Q: Which surface does the binder cover? The target is a DUF4115 domain-containing protein from a Planctomycetota bacterium: MTPSLDPPIRAPSTVMEGGTLVVETAAGVKEVTIAIPGGGTRRVRVSNGRAEFLLPPGVRGGTPIFVGDGTKPVPFTTTVMVVGSP

The starting binder is a nanobody, numbered sequentially rather than by antibody convention: QVQLQESGGGLVQAGGSLRLSCAASGSIASLDVVGWYRQAPGKQRELVAHSFGGDLTYYADSVKGRFTISRDNAKNTVYLQMNSLKPEDTAVYYCNAIALYPDFKFTDYWGQGTQVTVSS

The predicted pose of the binder on its target:
């Protein structure tokens, strides 16, 4: 029962336009929340410690993506920057 | 509620430099993303630069290598250093911030803009 210092979610710092964002999670996290300014909020199921989210069309470089673990009243969150294709 | 106020715009010769400042006021927590947009006459507003946490930055291709965004957290101020200015950089420059609230609602904050005019 040692408290874990691992964050409940981990995500890369960047994701390519049109790519798939892969979020890794601690045990017990069943779902992550993904929010894109102007693009709404989505809930993505965790399977085997991972949640995968294909970026919708039109999410361009420079756009932030916020990822949260759904904990209330204050979720753990992290931010991913969308980068343009090479 | 956050209010943003730009300053530092003006008239400058091509090849010159300007530094824009954006002071945030009101009861601000940490801003998740801050940045600069610009709008030239007859054009749509375009992203110039975003500053994310952890020193991660994004620049539009048209300004890479010439513009640098930075933050001064102690002064709650965002800067845009603009070097090697060109006439096509002429625009109203807007400071922008995006705040994420715990219920995953977003608020976009915008300044009123500062004019930058680059003469040839």
């Amino acid at each position: 029962m040692t408290p874990s210092l691992d964050p409940p979610i981990r995500a890369p710092s960047t994701v390519m336009e049109g790519g798939t964002l892969v979020v890794e999670t601690a045990a017990g996290v069943k779902e992550v929340t993904i929010a894109i300014p102007g693009g709404g909020t989505r809930r993505v199921r965790v399977s085997n410690g991972r949640a995968e989210f294909l970026l919708p069309p039109g999410v361009r470089g420079g756009t932030p993506i916020f990822v949260g673990d759904g904990t209330k009243p204050v979720p753990f969150t992290t931010t991913v920057m969308v980068v343009g294709s090479p | 509620q956050v209010q943003l106020q730009e300053s530092g715009g003006g008239l400058v010769q091509a090849g010159g430099s300007l530094r824009l400042s954006c002071a945030a006021s009101g009861s601000i927590a940490s801003l998740d993303v801050v940045g600069w947009y610009r709008q030239a006459p007859g054009k749509q507003r375009e992203l110039v630069a975003h500053s994310f946490g952890g020193d991660l930055t994004y620049y539009a291709d048209s300004v890479k290598g010439r513009f640098t965004i930075s933050r001064d957290n102690a002064k709650n101020t965002v800067y845009l250093q603009m070097n090697s200015l060109k006439p096509e950089d002429t625009a109203v420059y807007y400071c922008n911030a995006i705040a994420l609230y715990p219920d995953f609602k977003f608020t976009d904050y915008w300044g009123q803009g500062t004019q930058v005019t680059v003469s040839s």

A: It covers a largely nonpolar face of strands and adjoining loops. Binder CDR2 lies around target G62, P64 and M81, and CDR3 around target A35 and F66. All structures and binding outcomes here are computed, not measured.

Q: Assess whether F52L+L56R in CDR2 damages binding.

A: It does; predicted binding suffers greatly. L52 loses the phenylalanine's contact with target P64. R56 trades nonpolar packing for a hydrogen bond to the target's T79 backbone, and binder D32 leaves target F66.

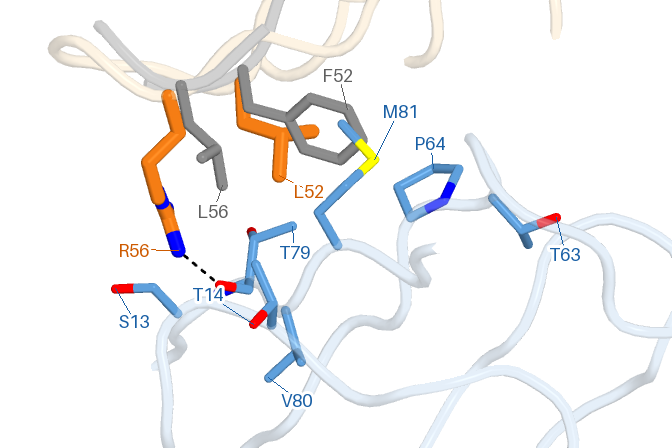
F52L+L56R near target P64, T79 and M81, with old side chains gray, new ones orange and target residues blue. Here and below, any dashes link polar atoms that lie close in one sampled model; the description keeps to bonds found in a majority of the models.

Q: If you tried F52L+G53R+G54D+L56R, what would you anticipate?

A: A predicted decline from the starting design, still the incumbent. R56 again bonds to the target's T79 backbone, but L52 loses target P64 and M81. Binder R53 and D54 make no lasting contact.

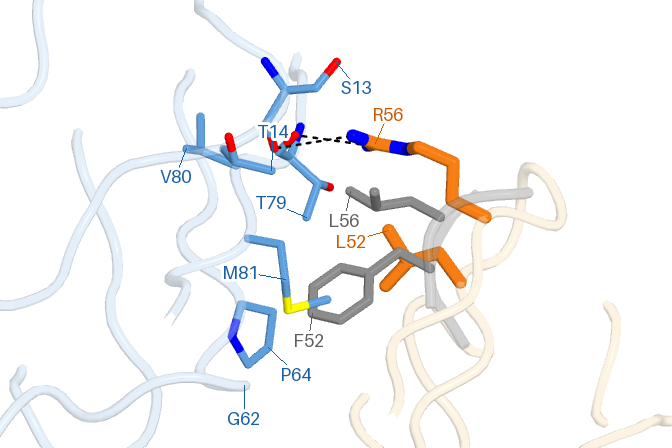
F52L+L56R near target S13, T79 and M81.

Q: Does V33T+Y58P+F104E+F106T bind less or more avidly than the incumbent?

A: Far less avidly in the prediction, with no reliable pose. Binder F104 and F106 covered the strands around target A35. Polar replacements probably suit that surface poorly, though the other changes may share the blame.

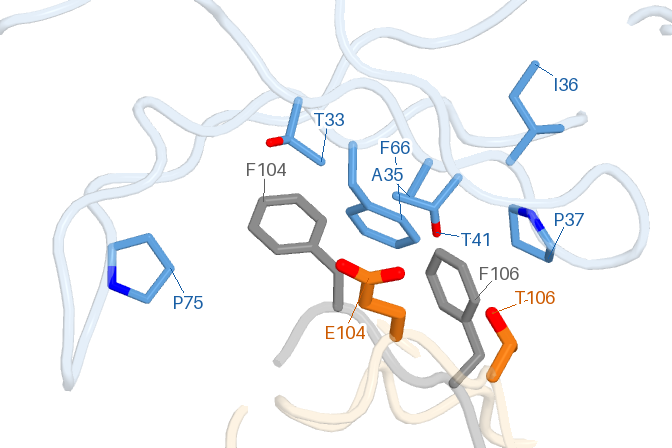
F104E+F106T overlaid on the earlier pose, near target A35 and F66.

Q: Would F52D+Y58F bind better or worse?

A: Much worse, by prediction, and its placement is uncertain. Aspartate brings charge where a ring lay against target P64 and M81, a plausible cost. Y58F, beside target G61 and G62, removes only a hydroxyl but is not tested alone.

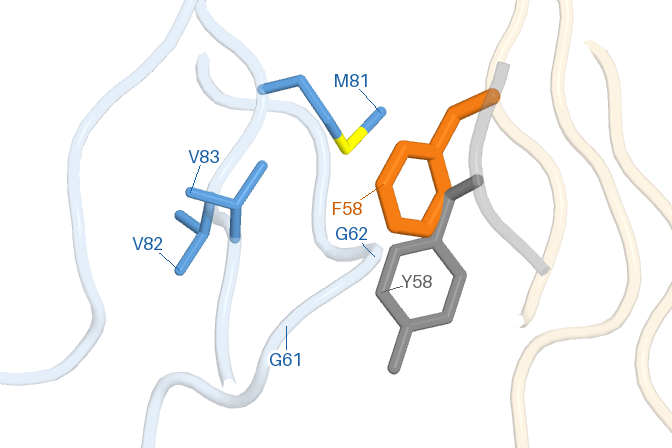
Y58F near target G61, G62 and M81.

Q: Assess whether L56R+F106L damages binding.

A: It doesn't; predicted binding improves, and this becomes the incumbent. R56 replaces packing with hydrogen bonds to the backbone of target S13 and T79, whose carbonyls suit arginine's donors. In CDR3, L106 keeps the ring's contacts with target A35, I36, P37 and F66. Either change could be responsible.

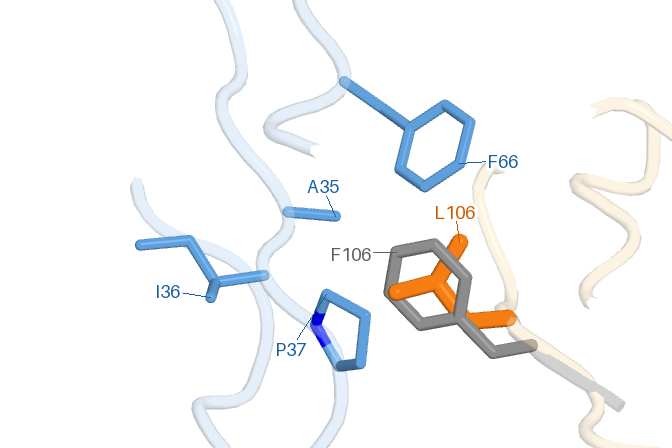
F106L against target A35, I36, P37 and F66.

Q: What would you anticipate from P102T+F104L in CDR3?

A: A predicted decline. Binder position 102 only grazes the target either way. L104 touches target T33 and P75 and makes a backbone hydrogen bond to T41, but gives up I34, A35, F66, V67, G68 and T77. Leucine seems too small for this patch.

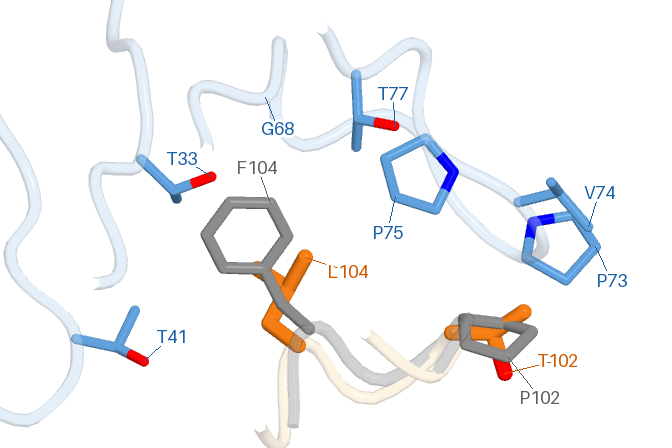
P102T+F104L near target T33, T41 and P75.

Q: Does Y58P+L100G bind less or more avidly?

A: Far less avidly, as modelled, with no dependable pose. The changes remove a ring from target G61 and G62 and a leucine from target F66 and T77. Proline may also distort the binder's strand.

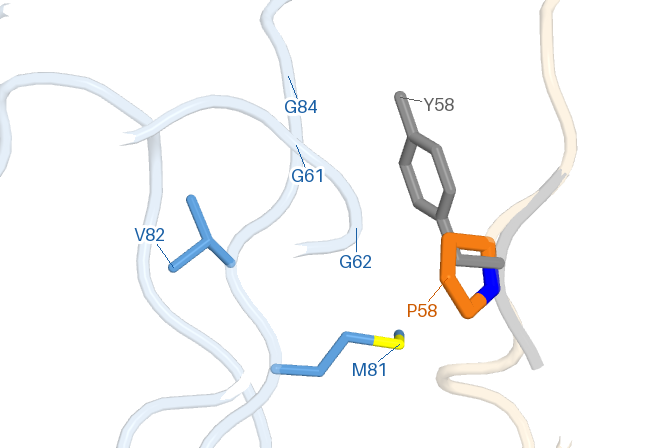
Y58P overlaid on the earlier pose, near target G61 and G62.

Q: Would D32G+V33I+L100F+F104P fare better or worse than the incumbent?

A: Far worse in the prediction, and it docks differently. G32 and P104 have no stable contacts, I33 moves from target P64 to F66, and F100 moves toward target V74 and P75. Losing the ring at 104 may unseat CDR3.

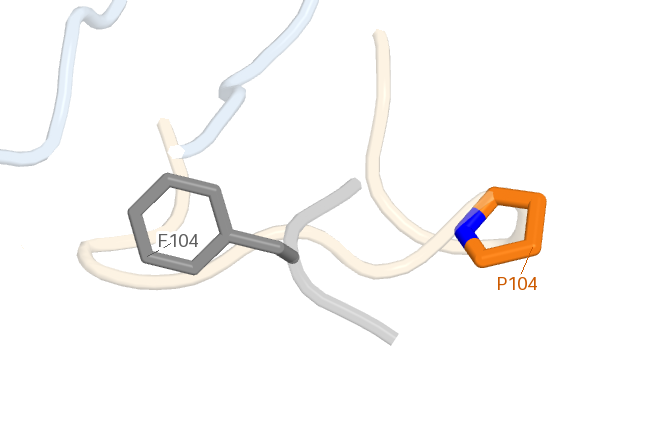
F104P, with the old binder overlaid on the new pose and no target residue near enough to draw.

Q: Assess whether F52W+F104G damages binding.

A: It does; predicted binding suffers. G104 merely brushes target T41, leaving the ring's broad patch uncovered. W52, despite its bulk, misses target P64, and binder R56 loses both hydrogen bonds.

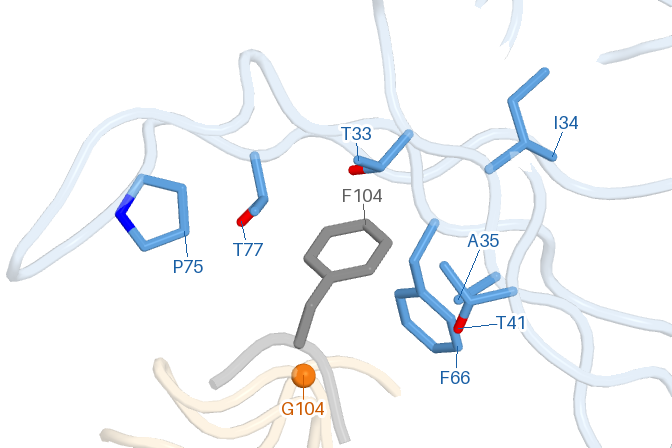
F104G near target T33, A35 and F66.

Q: If you tried D32N+F52L+Y101S+D108L, what would you anticipate?

A: A predicted improvement, making this the incumbent. In CDR1, N32 still touches target F66, now without a charge. L52 loses target P64, while S101 and L108 make no steady contact. Binder Y58 regains target M81, and F104 adds target P75 and a backbone hydrogen bond to T41. The changed residues' own contacts don't explain the gain.

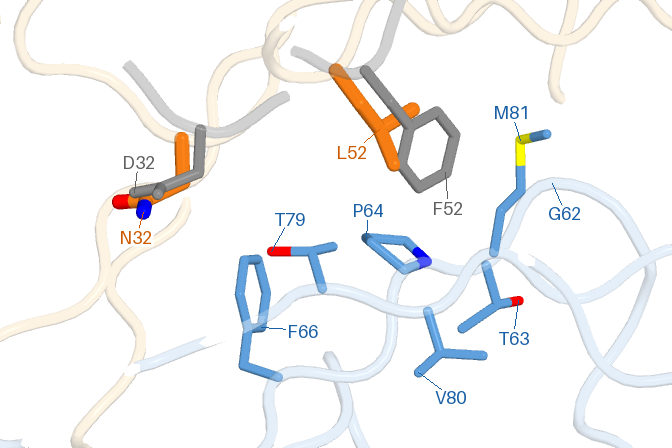
D32N+F52L near target P64, F66 and M81.

Q: Does L52F+G53R bind less or more avidly?

A: More avidly, as computed, so both changes are kept. The restored ring reaches target P64 as well as T79 and M81, which plausibly helps. R53 holds no contact, though an indirect contribution remains possible.

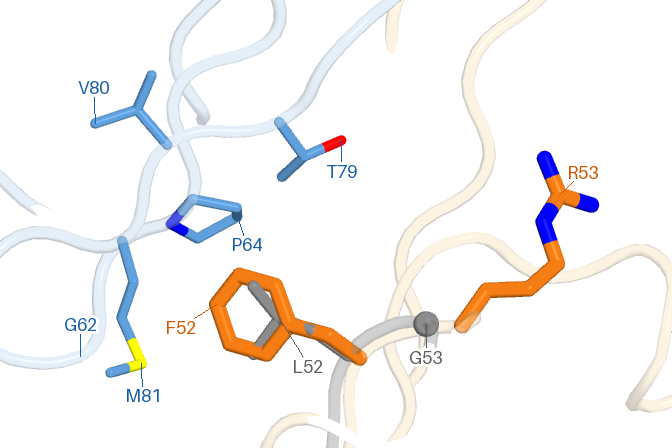
L52F+G53R near target P64, T79 and M81.

Q: Would A29S+N32A+F52L+S101D bind better or worse?

A: Worse than the incumbent, by prediction. L52 gives up target P64 again, while A32 still touches target F66. Binder positions 29 and 101 have no steady contact before or after.

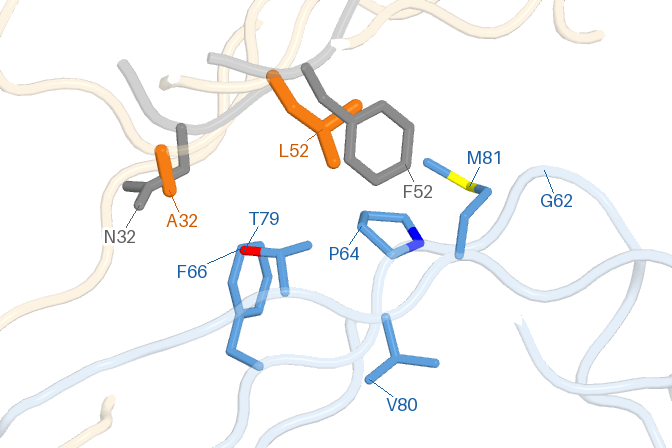
N32A+F52L near target P64, F66 and T79.

Q: Assess whether N32A+F52L alone damages binding.

A: It does; predicted binding suffers even without the changes at 29 and 101. A32 keeps target F66 and L52 loses P64. Binder H50 picks up that proline and V33 gains target F66, apparently without compensating. The two changes remain unseparated.

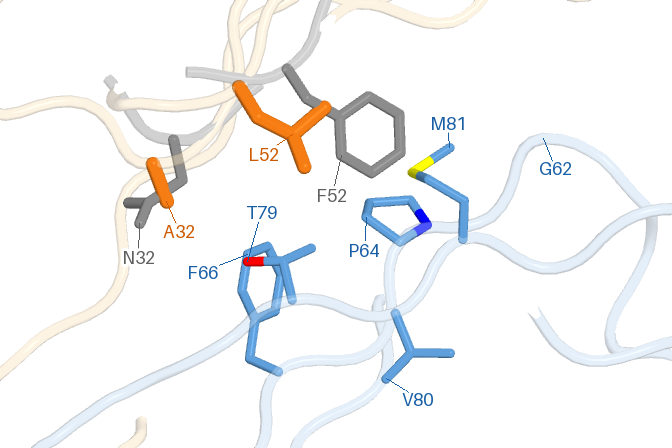
N32A+F52L beside target P64, F66 and M81.

Q: What would you anticipate from R56K+F104Y?

A: A steep predicted decline. K56 rests against target S13 and M81 without arginine's hydrogen bonds. Y104 gains hydrogen bonds to the backbone of target D69 and G70, but leaves I34, A35, F66, V67 and T77. The hydroxyl may draw the ring off its nonpolar seat.

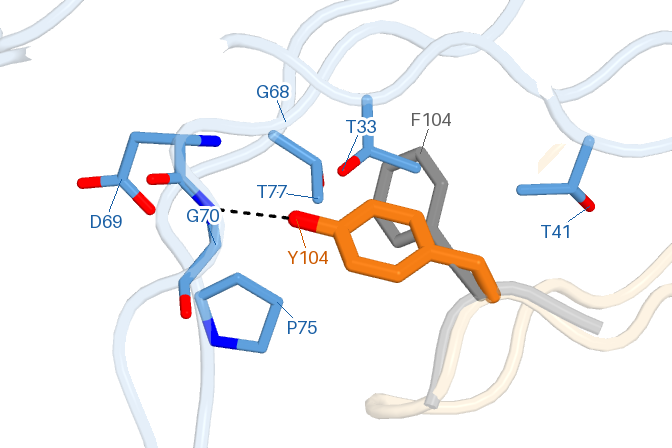
F104Y near target G68, D69 and G70.

Q: Does F52R+Y58V+L100I+L106Y bind less or more avidly?

A: Far less avidly in the prediction, with no trustworthy pose to inspect. Both CDR2 rings around target M81 are replaced, one by a charged residue, and two leucines touching target F66 change shape. The culprit is unclear.

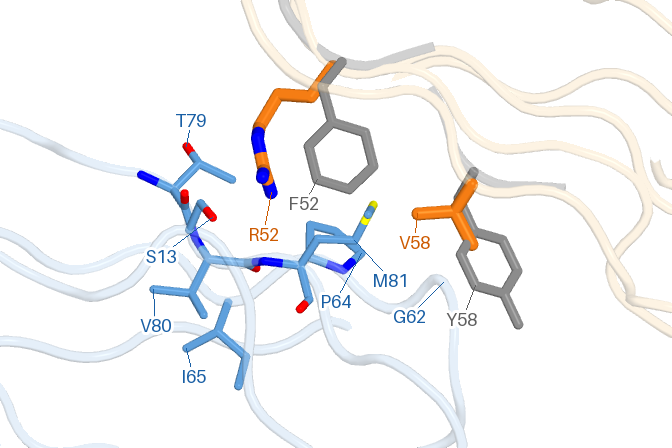
F52R+Y58V overlaid on the earlier pose, near target G62, P64 and M81.

Q: Would R56H+F104N bind better or worse than the incumbent?

A: Much worse, as modelled, and the pose shifts. H56 touches target T77 instead of bonding to the S13 and T79 backbone. Small, polar N104 only skims target T41, and binder F52 and L100 lose target P64 and F66 respectively.

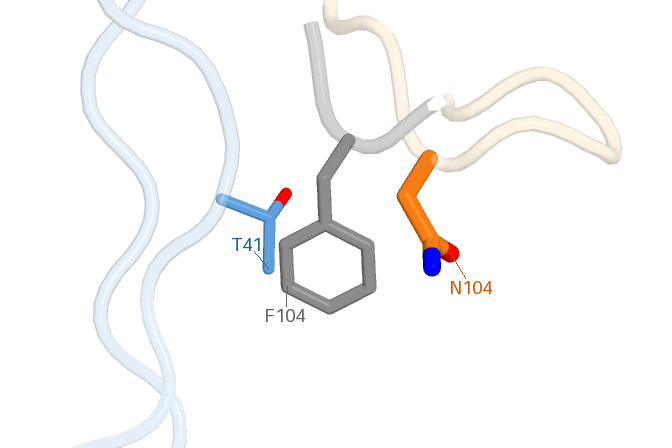
F104N near target T41, with the old binder overlaid on the new pose.

Q: Which design comes out best overall?

A: The one carrying D32N+G53R+L56R+Y101S+F106L+D108L. It is predicted to bind far better than the start, with a confidently modelled interface: QVQLQESGGGLVQAGGSLRLSCAASGSIASLNVVGWYRQAPGKQRELVAHSFRGDRTYYADSVKGRFTISRDNAKNTVYLQMNSLKPEDTAVYYCNAIALSPDFKLTLYWGQGTQVTVSS

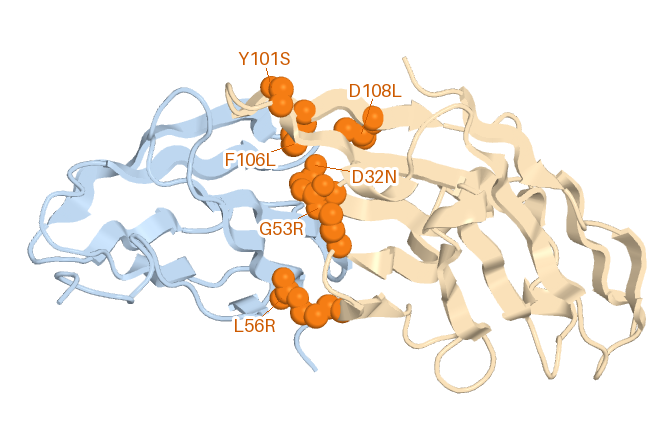
The final complex, with the target pale blue, the binder pale orange and side chains that differ from the start as orange spheres.

Q: What does this target want from a binder?

A: The predictions favor nonpolar coverage with backbone hydrogen bonds at its edges. Binder F104 spans the patch around target T33, A35 and F66, and every variant replacing it falls behind, though each carries other changes. Phenylalanine is also favored at 52, where it reaches target P64, although leucine appears in one improved variant. Y58 covers target G61, G62 and M81, beside H50's hydrogen bond to the G62 backbone.

Binder V33, I98, L100 and L106 supply aliphatic packing around target P64 and F66, with N32 alongside. Arginine at 56 suits the target's S13 and T79 backbone, but does not guarantee a gain.

The predictions argue against charge at 52, proline at 58, and smaller or more polar residues at 104. New hydrogen bonds seem a poor trade when they cost broad nonpolar contact.